Our target is an NADPH-dependent FMN reductase-like domain-containing protein from Bacteroidota: MITIISGSNRKNNKTLHFARYAYEKLSKETNEEVKFLDLSELEGNVVYENMYKDSDQPKMIQHIQDTYFIPSTKFWFFIPEYNGSYPGIVKLLLDAMSIREYKPSFDNKKACITGIASGRAGNLRGMDHLAEVLNHLGIHVHPNKNPISSIFKLLNAEDNSLSADGEETIQKQVVQILKF

We start from this 65-residue minibinder: MTVKEFMKKYGMTQQDFHEFMDWYEDKYGSEAMMQGDGPEDFLDKHTDEELKELYEEFLEWRKQQ

Modelled complex:
Amino acid sequence: MITIISGSNRKNNKTLHFARYAYEKLSKETNEEVKFLDLSELEGNVVYENMYKDSDQPKMIQHIQDTYFIPSTKFWFFIPEYNGSYPGIVKLLLDAMSIREYKPSFDNKKACITGIASGRAGNLRGMDHLAEVLNHLGIHVHPNKNPISSIFKLLNAEDNSLSADGEETIQKQVVQILKF
Amino acid sequence: MTVKEFMKKYGMTQQDFHEFMDWYEDKYGSEAMMQGDGPEDFLDKHTDEELKELYEEFLEWRKQQ
């Protein structure tokens, strides 16, 4: 199973348009089950005080971990640039899942990362920061991280549909994750 | 404010908006663009008055090109 993570917690975020396109394309290119986790749809608190006990993990986090992380062999993260890094919700979610079922969730799995940025750097720093965290959890991150820069040039202002160039850069990464 | 609303307010084509955003990053650097989930976050960080001043500065720069 492959899980695509749209890493923005914000309503009406642009990251979702890139991640949804990837979900549609990847689902057509493989017979593996593909799941889509939209972090803008999370309800309740991801931070909880007793994170170091399995019995204290919130039901929402248990559901996410059991549905999207434990059964997956590969992850594809789409992350916008928040304060020169990846969004805090991604780190909080990973922390919340790193006690109960830690090894079945992460160990010896694979990930690809796509950076989403209005700026020219394409969230390069945020992708490297996330890759270090994923590596610590035992995930093998693909060395070719995809910085999608200047996203205002890749989205139609009327309907947020991707341009041909926006589609192409994601399609190349569909090939990457399938070969990884 | 959405990108569509901003463009309409100033009579901008998509190409004009692309040039405006490129001009801003050229002038103020990439660090000024390292916040948010798309170009609306850039617009929302500014008051209407600040956006007007930025646009007027862009037009003045454009005349000199």

Nothing here has been tested at the bench, so every structure and every effect on binding is a model's prediction.

Our first mutant is M34Q, in the binder's third helix, where the methionine lies against the target's E81 and R125 and makes a backbone hydrogen bond to its G84. Predicted binding is improved. The glutamine settles against the target's G119 and A121 instead, and the binder's M33 gains a backbone hydrogen bond to that glycine. A polar amide may suit this loop better. This mutant becomes the template, the design we build on and compare against.

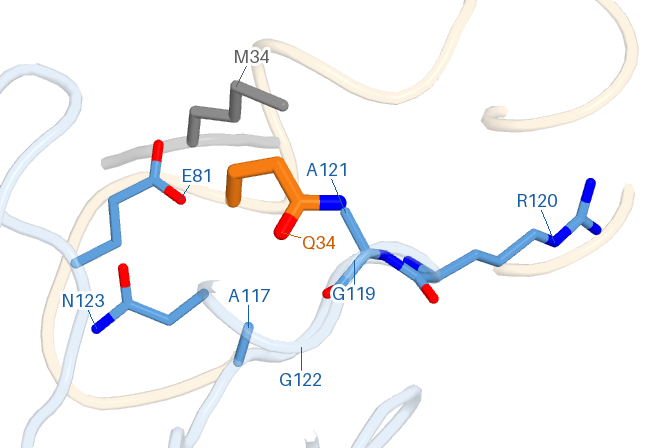
M34Q near the target's E81, G119 and A121, with the old side chain gray, the new one orange and target residues blue. Only one of the repeated predictions is pictured each time, with dashes for its possible hydrogen bonds; the description keeps to bonds found in a majority of the models.

Now take S30N, in the same helix, where the serine only grazes the target's R120. The mutant comes out behind in the prediction. Asparagine merely brushes the target's A121, and the binder's M33 loses its new backbone bond, so the larger side chain may nudge the helix out of place.

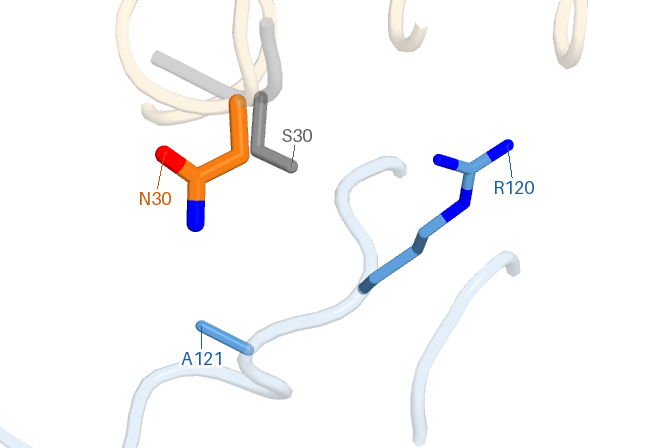
S30N beside the target's R120 and A121.

Suppose we pair S30N with H18W in helix 2, where the histidine rests on the target's F152 and K153 and hydrogen-bonds to the backbone of F152. Predicted binding is reduced. Tryptophan keeps those contacts, but binder residues 33 and 34 lose theirs with the target's G119 and A121. Given its effect alone, S30N is the likelier cause.

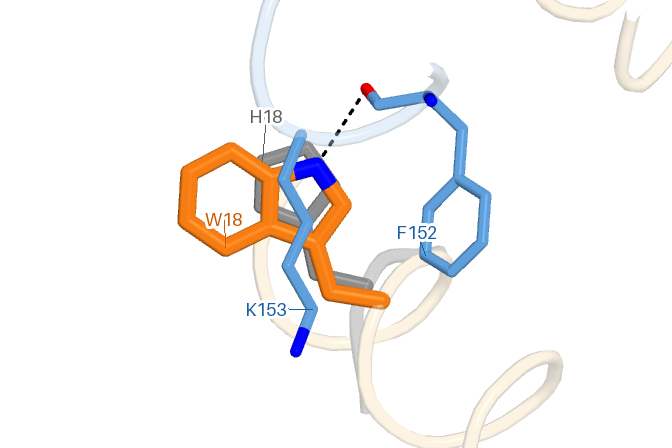
H18W beside the target's F152 and K153.

Next come D22M in helix 2 and E40K in helix 4. The aspartate forms salt bridges with the target's R120 and K153, and the glutamate with its K14. Predicted binding is sharply reduced, and the model cannot place the binder reliably. Removing two acids that face positive residues, and adding a lysine, plausibly spoils the charge match, though we cannot divide the blame.

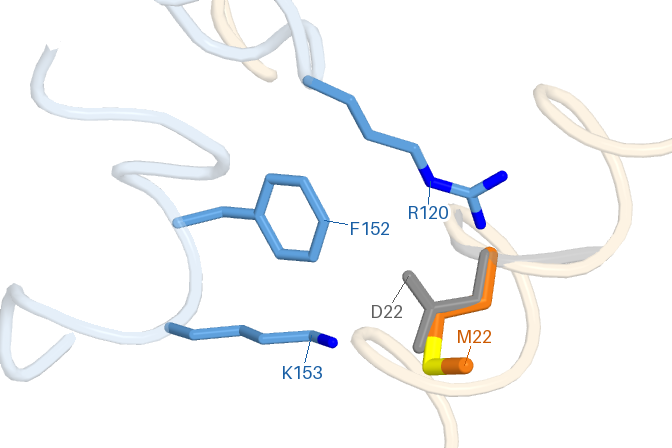
D22M, laid onto the template's pose, with the target's R120, F152 and K153.

What about D26N with G38L? The aspartate, in helix 2, pairs with the target's R120, while the glycine, in the loop before helix 4, skims the target's K14, S118 and I151. This mutant falls far behind in the prediction, with no trustworthy bound structure. The lost charge could be responsible, or leucine may not fit a turn made by glycine.

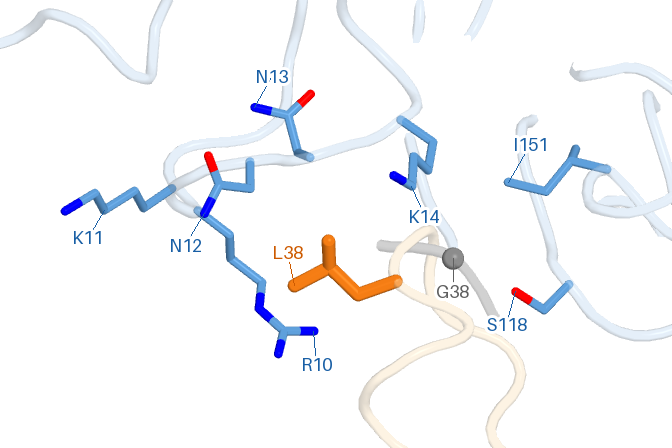
G38L near the target's K14, S118 and I151.

Here is H18W by itself, replacing the histidine that sits on the target's F152 and K153. Predicted binding is essentially unchanged. Tryptophan makes the same packing contacts and hydrogen bond, so the bigger ring seems to add little, and we keep the template.

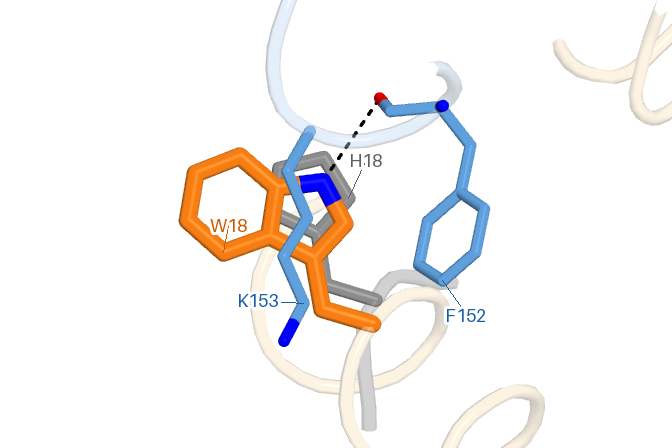
H18W with the target's F152 and K153.

E25D shortens a helix 2 glutamate that holds the target's R120 through packing, a salt bridge and a hydrogen bond to its backbone. The prediction puts this mutant behind. Aspartate retains the packing and salt bridge but drops the hydrogen bond, suggesting that reach matters here.

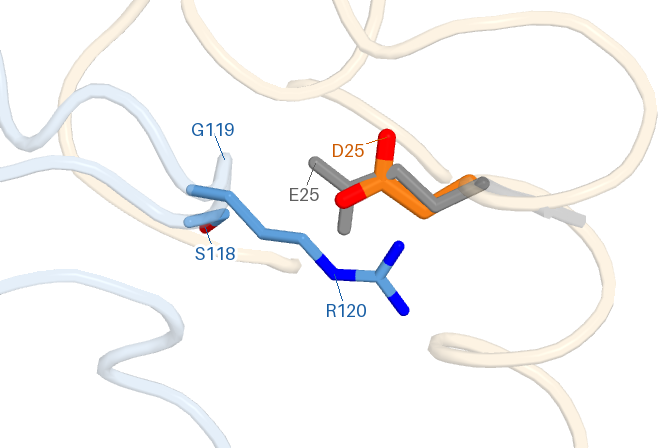
E25D beside the target's S118, G119 and R120.

Now we combine H18W, facing the target's F152 and K153, with A32P, at a helix 3 alanine that has no lasting contact with the target. The pair comes out ahead in the prediction. Tryptophan keeps the same partners and proline finds none, but the binder's Q34 gains hydrogen bonds to the target's E81 and the backbone of its G119 and R120. Since H18W alone makes no difference, proline probably helps, by itself or with tryptophan, perhaps by stiffening the start of the helix. Both mutations enter the template.

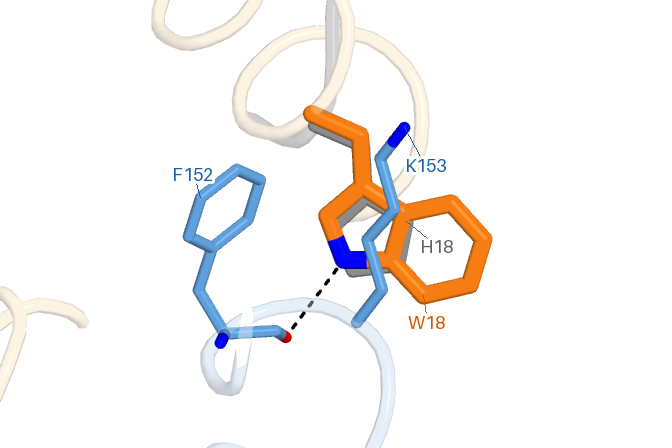
H18W next to the target's F152 and K153.

D22V and D41P replace two aspartates, the first paired with the target's R120 and K153, the second, in helix 4, with its R10. Predicted binding is greatly reduced, and no dependable pose emerges. Neither replacement can form a salt bridge, and either might disturb its helix.

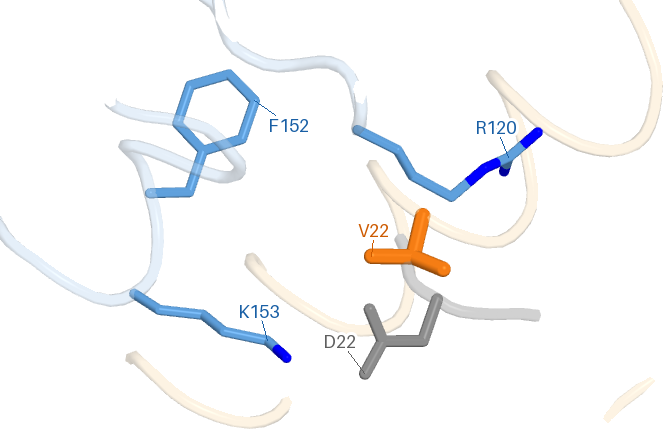
D22V near the target's R120, F152 and K153.

Consider W18V with E40D, changing the ring on the target's F152 and K153 and the acid paired with its K14. This mutant trails the template in the prediction. Valine still touches both partners but loses the hydrogen bond to the target's F152, while aspartate keeps the salt bridge. The missing bond or the shorter acid could account for the cost.

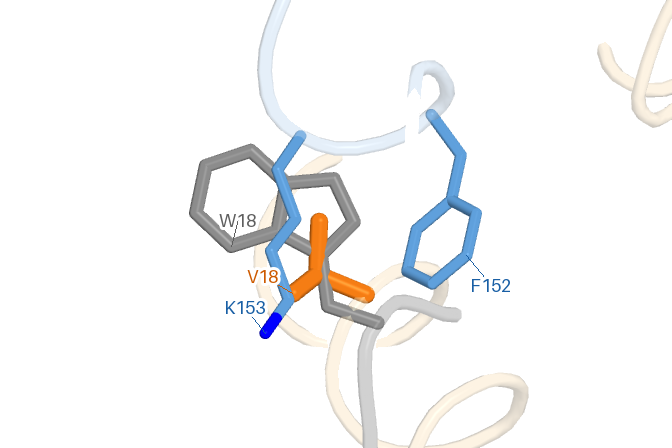
W18V beside the target's F152 and K153.

We turn to M33Y and Q35N. The methionine shares a backbone bond with the target's G119, and the glutamine, in the loop after helix 3, leans on the target's Y82 and hydrogen-bonds to its N83. Predicted binding is much reduced. Tyrosine lies against the target's S118 and G119, and asparagine keeps the bonds to its N83, but the packing on its Y82 goes. The binder's E31 also loses its salt bridge to the target's R125, hinting that the whole segment shifts.

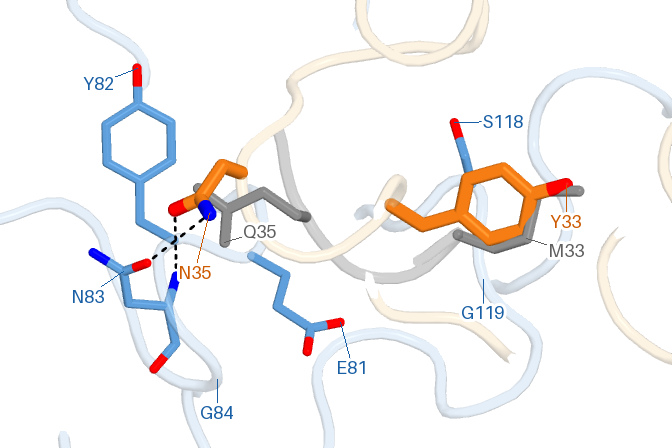
M33Y and Q35N with the target's Y82, N83, S118 and G119.

K4R, at a helix 1 lysine paired with the target's E158, comes with M33A, at the methionine bonded to its G119. Together they land far behind in the prediction. Arginine preserves the salt bridge, whereas alanine hardly reaches the target and the binder's Q34 loses hydrogen bonds. I suspect methionine helps seat helix 3, though neither mutation is tested alone.

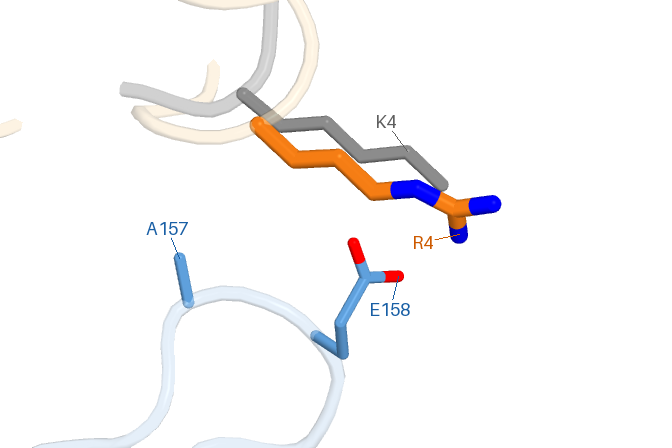
K4R beside the target's A157 and E158.

With Q34F and E40D, we change the glutamine that hydrogen-bonds to the target's E81 and its G119 to A121 backbone, and the acid facing its K14. The result is reduced predicted binding. Phenylalanine rests on the target's S118 and G119 but cannot replace the amide's bonds. That is a plausible cause, although E40D may contribute even with its salt bridge intact.

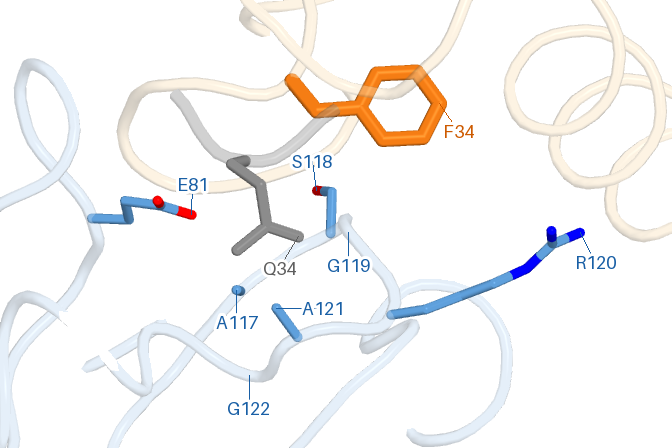
Q34F with the target's E81 and residues A117 to G122.

G38T alters just the loop glycine that lightly touches the target's K14, S118 and I151. Predicted binding is strongly reduced. Threonine presses against the target's K14, which loses its salt bridge to the binder's E40, and the binder's D37 stops packing against the target's R10. As the leucine mutant also suggests, this turn probably needs glycine's small size or flexibility.

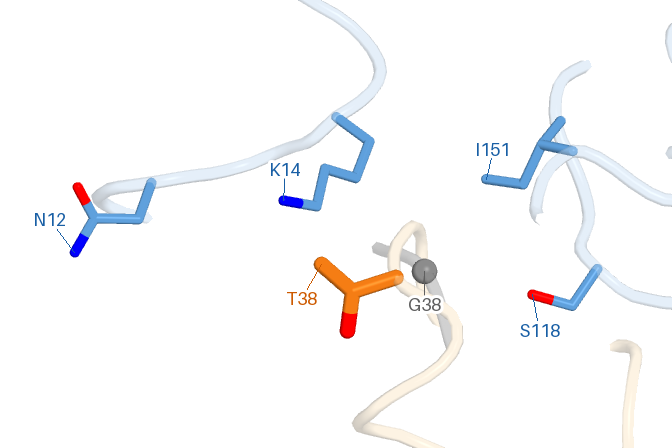
G38T among the target's N12, K14, S118 and I151.

Next, W18V, at the ring on the target's F152 and K153, joins P39E, at a helix 4 proline resting on its K14 and F152. The prediction leaves this mutant far behind. Valine keeps packing without the hydrogen bond, glutamate scarcely meets the target's K14, and the binder's F17 comes away from the target's F152. The hydrophobic cluster there appears to loosen.

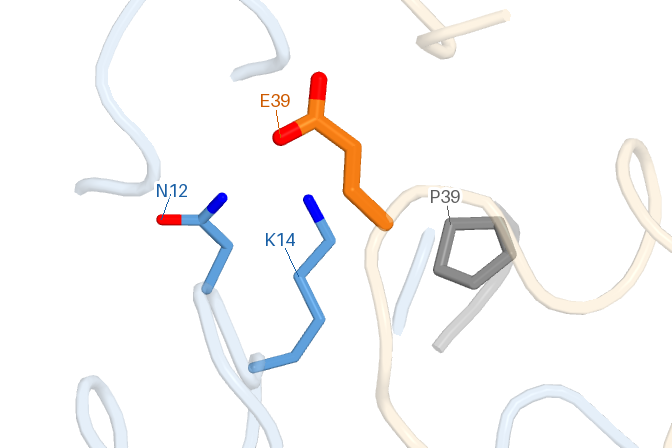
P39E near the target's N12 and K14, with the template laid onto the mutant's pose.

Then we have D37E and D41P. The loop aspartate at 37 hydrogen-bonds to the target's S8, Y82 and K14 backbone, and both aspartates pair with its R10. Predicted binding is steeply reduced. Glutamate still bonds to the target's S8 and Y82, but the backbone bond and both salt bridges disappear. The longer acid may fit poorly, and proline has no charge to offer.

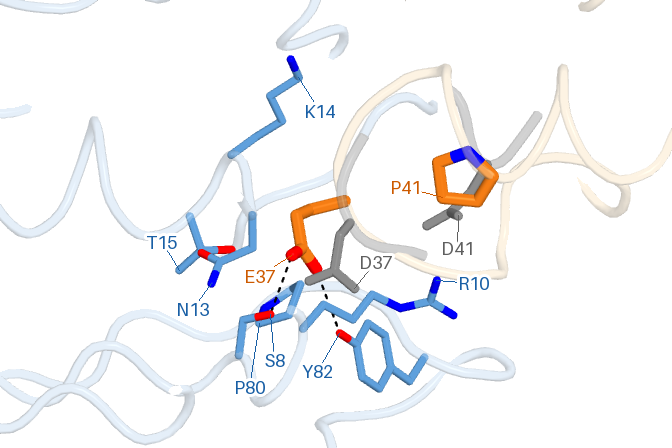
D37E and D41P with the target's S8, R10, K14 and Y82.

Now look at K4F with E25Q. The lysine forms a salt bridge with the target's E158, and the glutamate with its R120. Predicted binding is improved, and both mutations join the template. Each new residue packs against the old partner without a salt bridge. The binder's V3 and Q14 gain contacts with the target's A157, and the binder's S30 bonds to the backbone of the target's R120, although the binder's Q34 gives up some hydrogen bonds. The helices may settle more favorably, with glutamine keeping the reach that aspartate lacks, but the contacts do not fully explain the gain or assign it to either mutation.

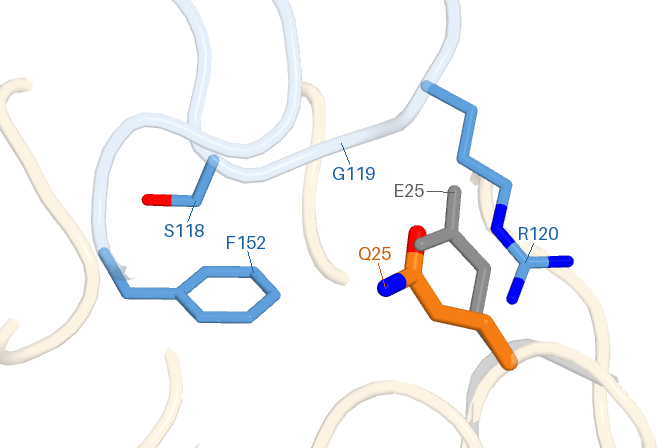
E25Q near the target's S118, G119, R120 and F152.

That is our best design, carrying K4F, H18W, E25Q, A32P and M34Q, and it comes out far ahead of the start in the prediction: MTVFEFMKKYGMTQQDFWEFMDWYQDKYGSEPMQQGDGPEDFLDKHTDEELKELYEEFLEWRKQQ

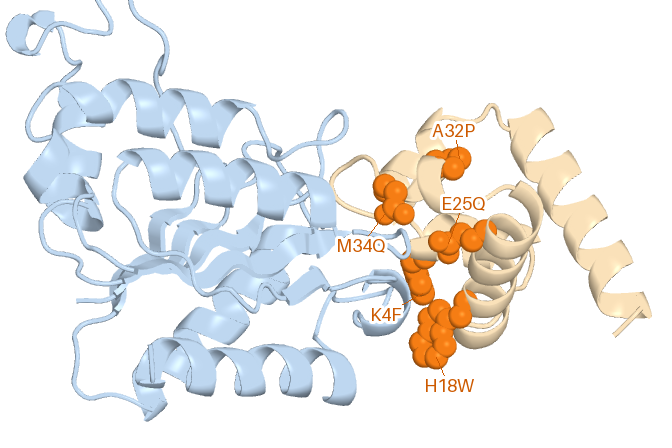
The final complex, with the target pale blue, the binder pale orange and the mutated side chains as orange spheres.

So what does this target want? The predictions favor binder acids at 22, 26, 37, 40 and 41, facing the target's R120, K153, R10 and K14, though the evidence comes from paired mutations. They favor nonpolar packing around the target's F152 from the binder's F17, M21 and P39, with a hydrogen-bonding ring, histidine or tryptophan, at 18. In helix 3 and the following loop, they favor serine at 30, proline at 32, methionine at 33, glutamine at 34 and probably 35, and glycine at 38. Charge looks dispensable at binder positions 4 and 25, at least when phenylalanine and glutamine arrive together. The changes to avoid, by these predictions, are shortening residue 25, enlarging 30 or 38, and stripping away the other acids that meet the target's positive side chains.